# Refining a minibinder against starvation-inducible DNA-binding protein

Target sequence: MTTSTSTSTPTPTPVHTSAPTIEGTLPEASRRTVGDALQGALVDLIDLSLLAKQAHWTVVGPRFRSVHLQLDEMVDTARTYADTVAERASAIGVAPDGRATTVGKLTQLPQPPSGWLADGDVVALLVEALGGVILRMRERIDATDAPDPVSQDLLIALTAELEKQRWMFQAENH

Starting minibinder: GFEDPEEILAAFKKAPPEEYGKYYFAFERLMLEKGAEIDDDDEEEEAEFERTKEEMRELLREALQ

The two are predicted to dock like this:
Amino acid sequence: MTTSTSTSTPTPTPVHTSAPTIEGTLPEASRRTVGDALQGALVDLIDLSLLAKQAHWTVVGPRFRSVHLQLDEMVDTARTYADTVAERASAIGVAPDGRATTVGKLTQLPQPPSGWLADGDVVALLVEALGGVILRMRERIDATDAPDPVSQDLLIALTAELEKQRWMFQAENH
Amino acid sequence: GFEDPEEILAAFKKAPPEEYGKYYFAFERLMLEKGAEIDDDDEEEEAEFERTKEEMRELLREALQ
Repeated sequence: MTTSTSTSTPTPTPVHTSAPTIEGTLPEASRRTVGDALQGALVDLIDLSLLAKQAHWTVVGPRFRSVHLQLDEMVDTARTYADTVAERASAIGVAPDGRATTVGKLTQLPQPPSGWLADGDVVALLVEALGGVILRMRERIDATDAPDPVSQDLLIALTAELEKQRWMFQAENH
Repeated sequence: GFEDPEEILAAFKKAPPEEYGKYYFAFERLMLEKGAEIDDDDEEEEAEFERTKEEMRELLREALQ
């Protein structure tokens, strides 16, 4: 039902500055479903970048160089796709929320201990974190299939890269 | 859907590992629904969400071994 006619709202109160509402191309129920999936992905990707960067700084051990470099590749991947999913949310009229307090409240990733981290423990931590993120991404892929195949396509591409990264970390502890 | 994290955790504990993803997703949706109300002074609700996160993560870690 309802096409949005609220874009021509009467002016009950003068405002000096306000950001316009971005109108999406999807029905309201679809926009909510897809927006929730994109927001969840954004939280996962932001915290994944923070986890990987923290470990990048503190990892020690015989596999230091390979793990140190792989962690920064993870950061680059996570940050690239965080931008992709955030901008997709904006494009469909959902304001993405990547603020540190939001990520801290919503994240389901494990958190690294403070201090120096042995390379084997870093690898195990990343494999665990990626496993959880990938499981949630595959649910988001399913959830976005009917309402927005365009967003689904982005999540599919992202998930393939995360699975590749998980394999690469897992191989470090073989 | 699920109305609280304890319902999700109870179902998660009974589920085979190949179904874990749907409970992680359900938990995420519940957190998103409650997110606007997180700043209420309901410390017990926040602790319940954090406990559920920790238990689900532990069960996943065991299943990945």

The target was a starvation-inducible DNA-binding protein from Actinomycetes, and the binder had 65 residues. The site comprised helical surfaces around target Asp36–Asp44 and Glu128–Ala143, together with Lys105, Leu106 and the loop running on to Pro110. The binder faced it mainly with helices 2 and 3.

All structures and outcomes here were computed, and none was confirmed by experiment. Each candidate was built from, and compared with, the best design so far, called the incumbent.

## Glu46→Asp

Binder Glu46, in helix 3, had no consistent contact with the target. Following its replacement with Asp, the complex was predicted to be more stable, and this candidate became the incumbent. Asp46 brushed target Lys105. The shorter side chain may have placed its negative charge better near the lysine, although the contact was marginal.

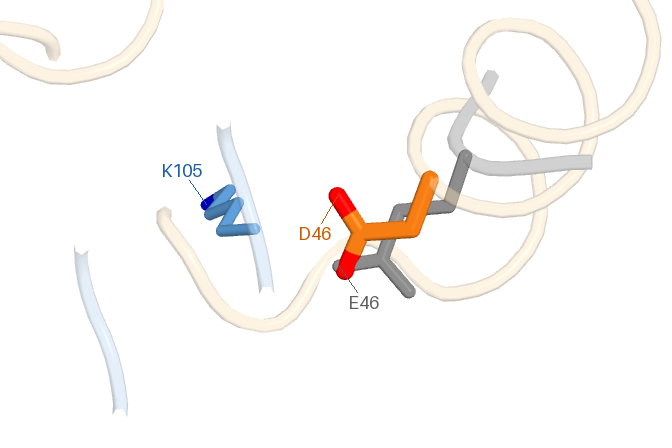
Glu46→Asp near target Lys105, with the old side chain gray, the new one orange and target residues blue, as in all close-ups. The close-ups each come from a single predicted structure, whose polar contacts are dashed; the discussion ignores those that don't recur across predictions.

## Arg61→Gln

Binder Arg61, in helix 3, lay against target Glu128 and formed a salt bridge with it. The predicted binding outcome for Gln was a large loss. The candidate could not be placed reliably on the target. Glutamine is shorter and neutral, so the missing charge pair was a likely cause.

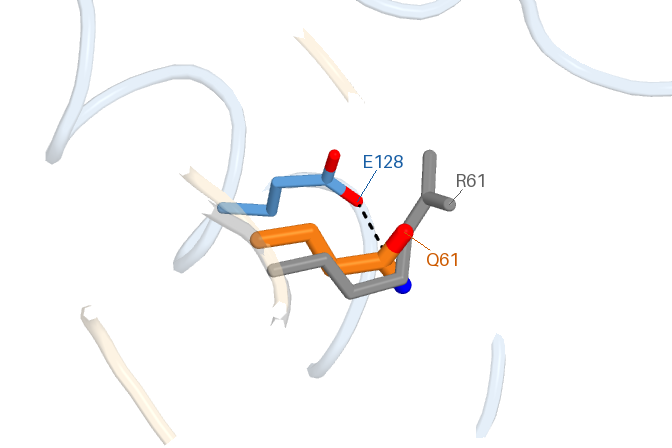
Arg61→Gln beside target Glu128.

## Phe27→Lys

Binder Phe27, in helix 2, rested against target Gln108. Lysine here impaired predicted binding, and the binder's position became uncertain. A flexible, charged chain was probably a poor substitute for a flat ring against the glutamine.

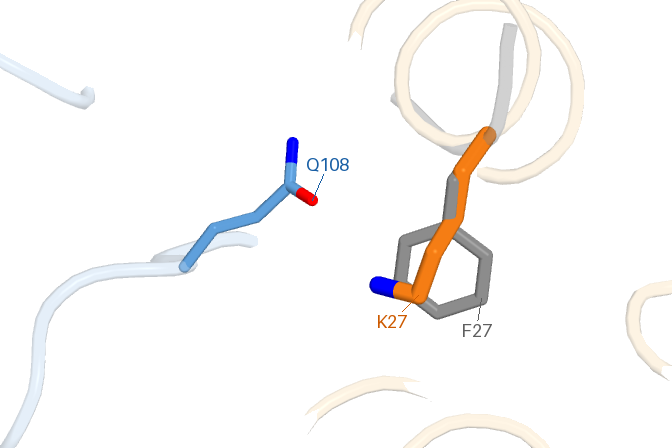
Phe27→Lys beside target Gln108.

## Leu32→Phe

Binder Leu32, in helix 2, leaned on target Asp36. Phe was a large loss for predicted binding. No dependable binding mode emerged, so the cause was unclear, though the ring may have suited this spot less well than the smaller leucine.

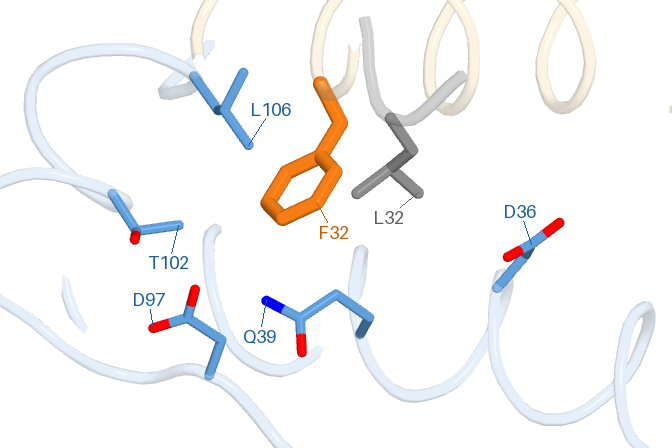
Leu32→Phe with target Asp36, Gln39, Asp97, Thr102 and Leu106.

## Leu64→Tyr

Binder Leu64, late in helix 3, grazed target Glu128 and Arg166. Relative to the incumbent, Tyr left the predicted association about the same and was not retained. It only skimmed target Leu135, suggesting a peripheral position. New contacts elsewhere, including a hydrogen bond from binder Arg57 to the target Gln108 backbone, brought no net benefit.

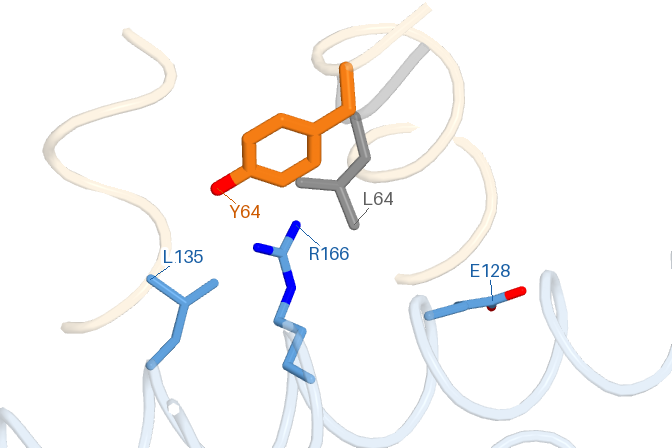
Leu64→Tyr with target Glu128, Leu135 and Arg166.

## Phe25→Thr

Binder Phe25, in helix 2, covered target Glu139, Arg140 and Ala143. In the Thr variant, predicted recognition of the target was poorer. Its placement was unreliable, probably because a small, polar residue could not span the alanine and the carbon stems of the charged side chains.

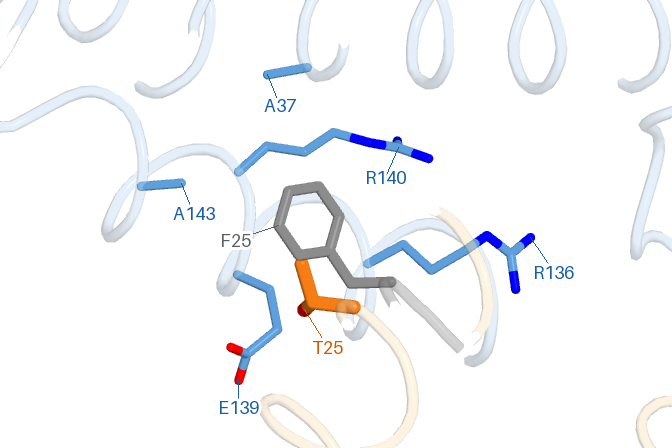
Phe25→Thr laid onto the earlier design's pose, with target Ala37, Arg136, Glu139, Arg140 and Ala143.

## Arg29→Leu and Leu32→Phe

In binder helix 2, Arg29 formed a salt bridge with target Asp36, which Leu32 also touched. Following both replacements, the complex was predicted to be less stable. Leu29 lay against Asp36 without pairing with its charge, while Phe32 reached target Gly40, Val43 and Leu106. The setback was smaller than with Phe32 alone, but the ring's new contacts still did not yield an improvement.

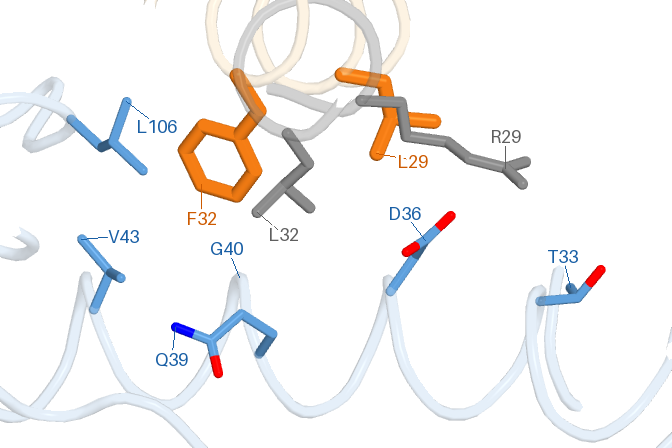
Arg29→Leu and Leu32→Phe with target Thr33, Asp36, Gln39, Gly40, Val43 and Leu106.

## Gly35→Tyr and Leu60→Ala

Binder Gly35, in helix 2, made no lasting target contact, while Leu60, in helix 3, lightly touched target Glu128, Gly132 and Leu135. The predicted binding outcome for the pair was a large gain, and both were carried forward.

Tyr35 settled against target Lys105 and Leu106, Ala60 stood clear of the target, and binder Arg57 gained a hydrogen bond to the target Gln108 backbone. A ring covering previously unused nonpolar surface is an appealing explanation, but neither replacement was tested alone.

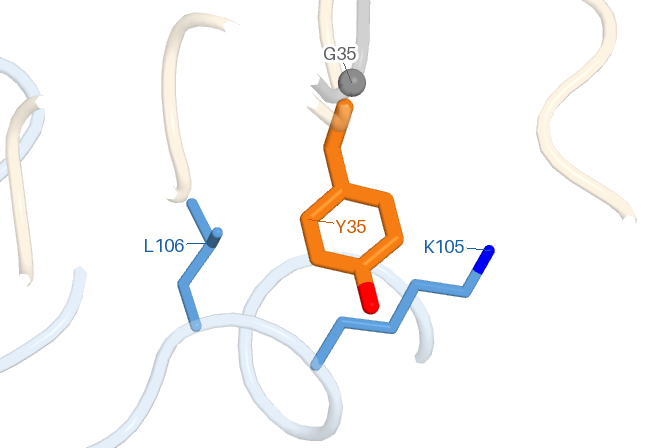
Gly35→Tyr beside target Lys105 and Leu106.

## Glu45→Leu

Binder Glu45, in helix 3, did not engage the target. Leucine improved predicted binding, making this the new incumbent. Leu45 made no steady contact either, but binder Asp41 gained a salt bridge with target Lys105, and binder Lys53 closed against target Thr107. The effect was presumably indirect: removing a charge from a very acidic stretch may have steadied the helix and the preceding loop.

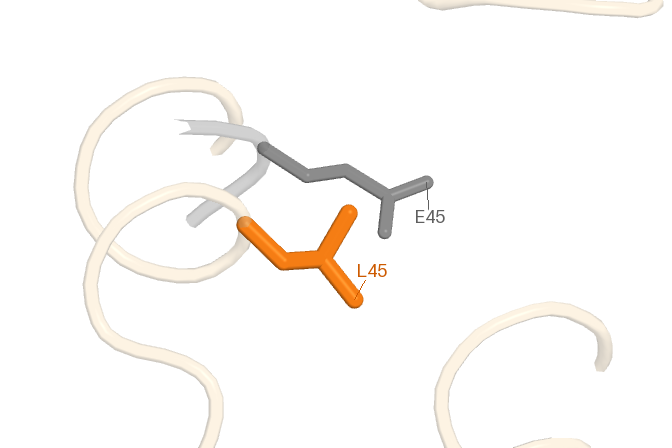
Glu45→Leu, with no target residue close enough to be drawn.

## Asp46→Ala

Binder Asp46 made glancing contact with target Lys105. Ala was a loss for predicted binding. It no longer reached the target, and the binder's Asp41–Lys105 salt bridge and Lys53–Thr107 packing disappeared, despite new contacts from binder Tyr35 and Ile38. Since Asp had also outperformed Glu, a short acidic side chain may have helped organize this region.

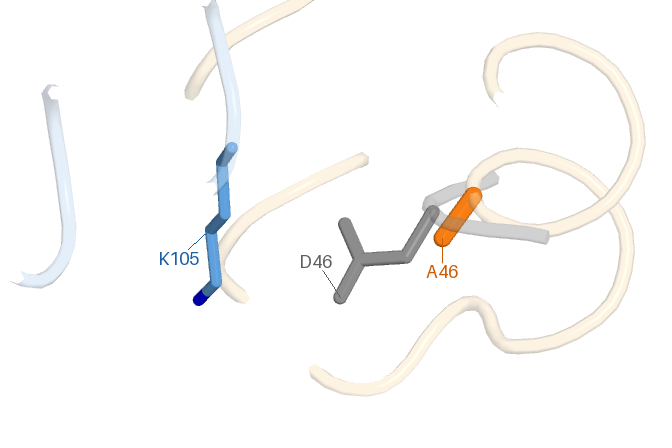
Asp46→Ala near target Lys105.

## Gly21→Ala

Binder Gly21, in helix 2, just met target Leu135 and Glu139. Relative to the incumbent, Ala greatly weakened the predicted association. Its methyl group pressed against both residues, while binder Arg61 lost its packing with target Glu128. Even this small addition may have wedged the surfaces apart.

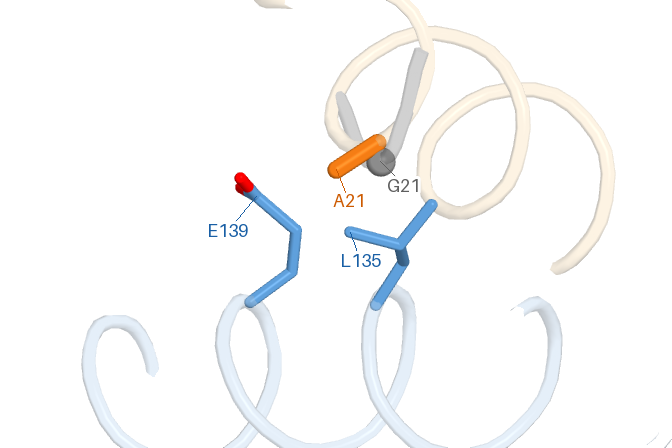
Gly21→Ala beside target Leu135 and Glu139.

## Phe27→Tyr

Binder Phe27 still lay against target Gln108. In the Tyr variant, predicted recognition was much poorer. The ring kept its partner, but binder Met31 lost target Gln108, Tyr35 lost target Leu106, and Lys53 lost its hydrogen bond to the target Lys105 backbone. New contacts, including a salt bridge from binder Asp46 to Lys105, did not compensate. Accommodating the hydroxyl apparently disturbed the surrounding fit.

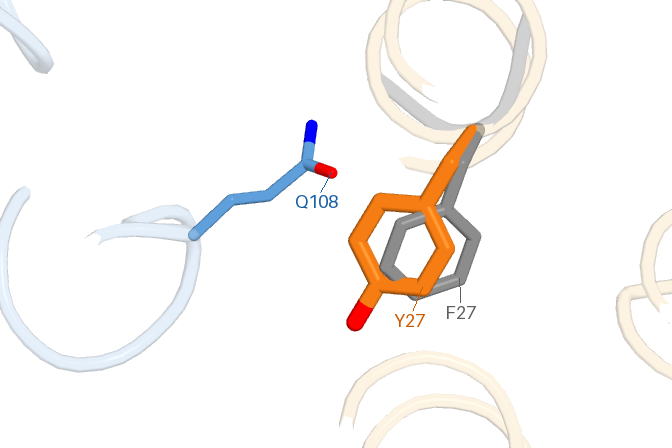
Phe27→Tyr beside target Gln108.

## Asp39→Glu

Binder Asp39 sat in a loop without regular target contact. Following its replacement with Glu, the complex was predicted to be about equally stable, and the incumbent stayed. Glu39 likewise found no partner, as might be expected for a conservative change outside the interface.

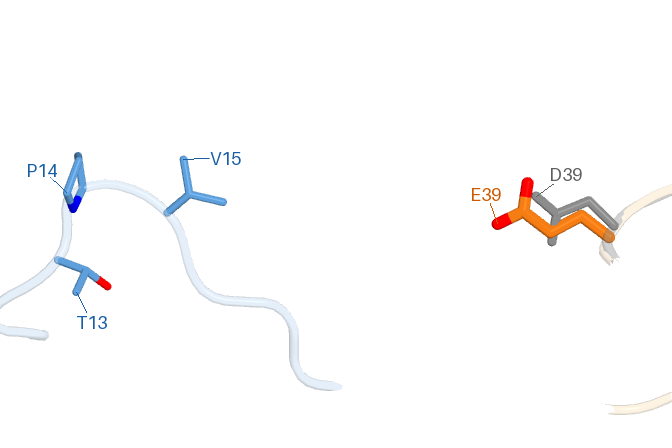
Asp39→Glu with target Thr13, Pro14 and Val15.

## Ala36→Pro

Binder Ala36, at the end of helix 2, had no persistent target contact. The predicted binding outcome for Pro was a large loss. The complex had no trustworthy arrangement. Proline restricts the backbone and lacks an amide hydrogen, so it may have distorted the helix next to binder Tyr35.

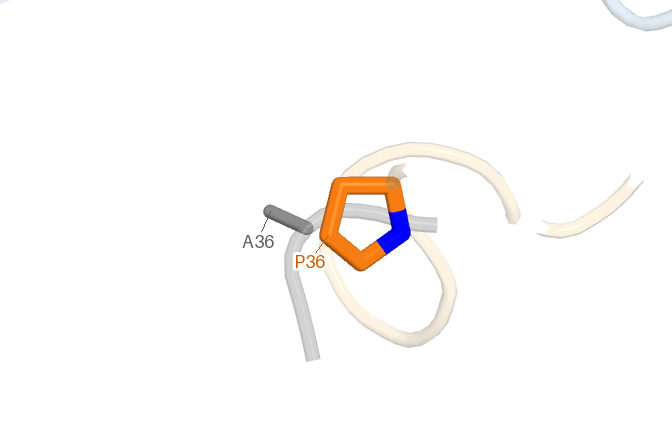
Ala36→Pro laid onto the earlier design's pose, with no target residue close enough to be drawn.

## Glu28→Asp and Tyr35→Met

Binder Glu28, in helix 2, lay over target Gly40 and formed a salt bridge with Arg140, close to the like-charged Asp44. Binder Tyr35 covered target Lys105 and Leu106. Together, the replacements severely impaired predicted binding.

Asp28 kept the salt bridge and was no longer close to Asp44, but lost Gly40. Met35 touched target Thr102 and Leu106 but left Lys105. Either loss of packing could have been responsible.

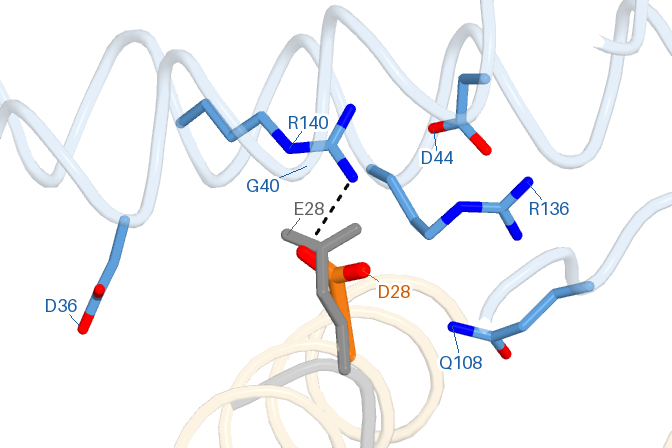
Glu28→Asp with target Asp36, Gly40, Asp44, Gln108, Arg136 and Arg140.

## Gly21→Ala and Phe27→Trp

Binder Gly21 bordered target Leu135 and Glu139, and Phe27 met target Gln108. This pair was a large loss for predicted binding. Ala21 again pressed on its neighbors, and Trp27 reached target Leu106 as well as Gln108. Meanwhile, binder Tyr24, Met31 and Tyr35 lost target Leu135, Gln108 and Leu106, respectively. Ala21 alone had been similarly damaging, so tryptophan's own effect remained uncertain.

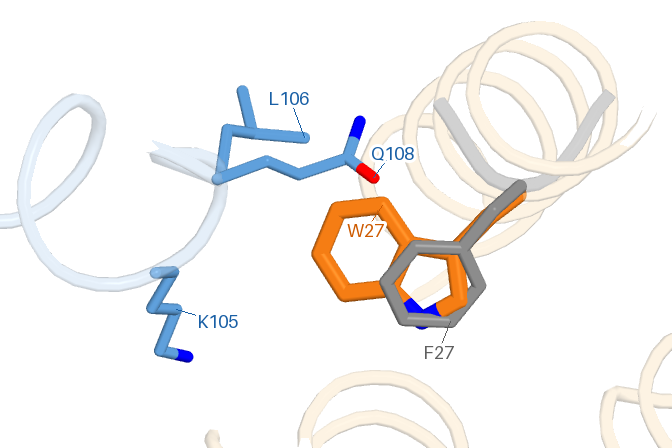
Phe27→Trp with target Lys105, Leu106 and Gln108.

## Phe27→Tyr and Tyr35→Trp

These binder rings lay against target Gln108 and the Lys105–Leu106 patch, respectively. Relative to the incumbent, replacing both weakened the predicted association. Each kept its partners, and Trp35 added target Thr102. However, binder Met31 lost Gln108, and Asp41 and Lys53 lost their polar links to Lys105. The decline was smaller than with Tyr27 alone, so Trp35 may have partly compensated.

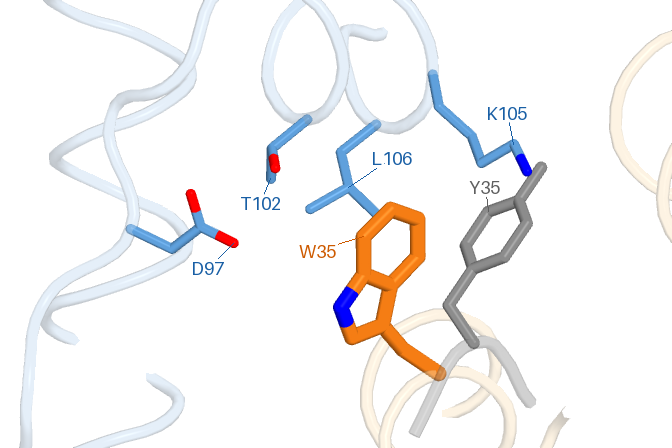
Tyr35→Trp with target Asp97, Thr102, Lys105 and Leu106.

## Lys53→Leu

Binder Lys53, in helix 3, hydrogen-bonded to the backbone of target Lys105 and Thr107 and lay along Thr107. In the Leu variant, predicted recognition was poorer. Leu53 touched target Gln108, and binder Asp46 gained a salt bridge with Lys105. Neither seemed to replace the hydrogen bonds, which leucine's side chain cannot donate.

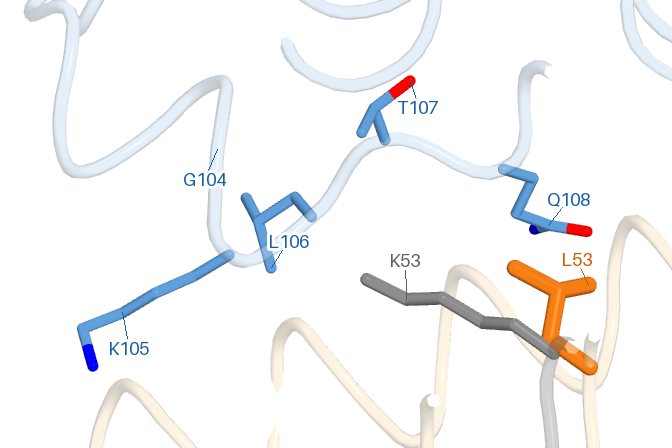
Lys53→Leu beside target Gly104 through Gln108.

## Arg29→Gln

In this incumbent, binder Arg29 only grazed target Thr33 and Asp36. Following its replacement with Gln, predicted stability was essentially unchanged, and the incumbent was kept. Gln29 retained a faint contact with Asp36, suggesting that the positive charge contributed little here.

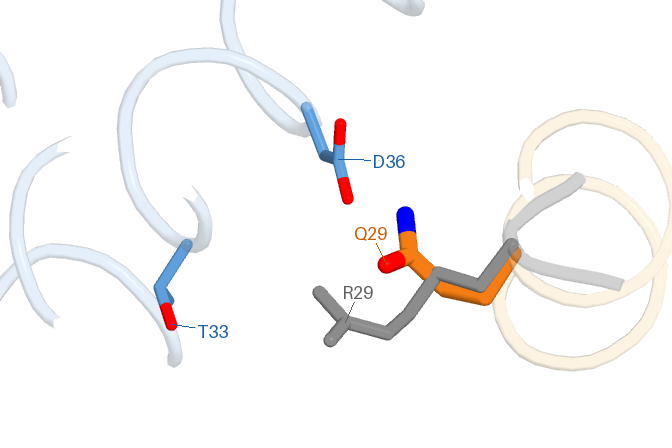
Arg29→Gln near target Thr33 and Asp36.

## The resulting design

The best design combined Gly35→Tyr, Glu45→Leu, Glu46→Asp and Leu60→Ala. It had a confidently modelled interface and was predicted to bind far better than the starting minibinder.

Final sequence: GFEDPEEILAAFKKAPPEEYGKYYFAFERLMLEKYAEIDDDDEELDAEFERTKEEMRELAREALQ

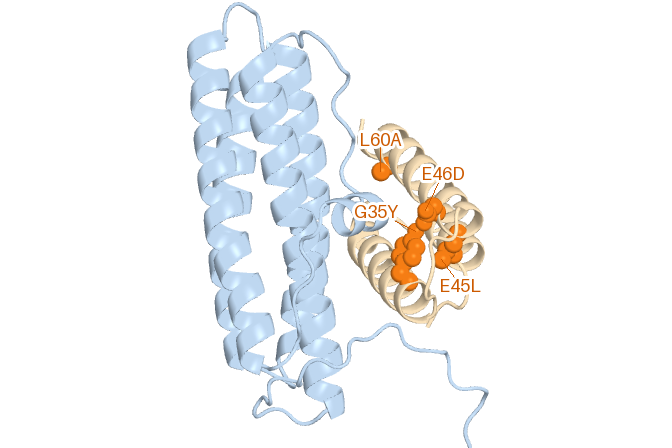
The whole final complex, with the target pale blue, the binder pale orange and side chains that differ from the start as orange spheres.

## What this target wants from a binder

The predictions favor aromatic coverage from binder helix 2: Phe25 over target Glu139, Arg140 and Ala143, and Phe27 against Gln108. Tyr35 over target Lys105 and Leu106 also belongs to the favored design, although it arrived together with Ala60. Binder Tyr24 and Met31 contribute contacts around the same site but were never varied.

They also favor well-placed polar side chains. Binder Lys53 and the unvaried Arg57 donate hydrogen bonds to the target backbone between Lys105 and Leu109, while Arg61 pairs with target Glu128. Binder Glu28 pairs with target Arg140, and Asp41 with Lys105. Near that lysine, Asp is preferred at binder position 46, and Leu45 appears to help indirectly.

The predictions argue against adding a side chain at binder Gly21, shrinking Phe25, putting lysine or tyrosine at 27, phenylalanine at 32 or proline at 36, and removing the positive side chains at 53 and 61. Gln29, Glu39 and Tyr64 were tolerated without benefit. Extra contacts often accompanied poorer predicted binding, so a replacement is best judged by what happens across the whole interface.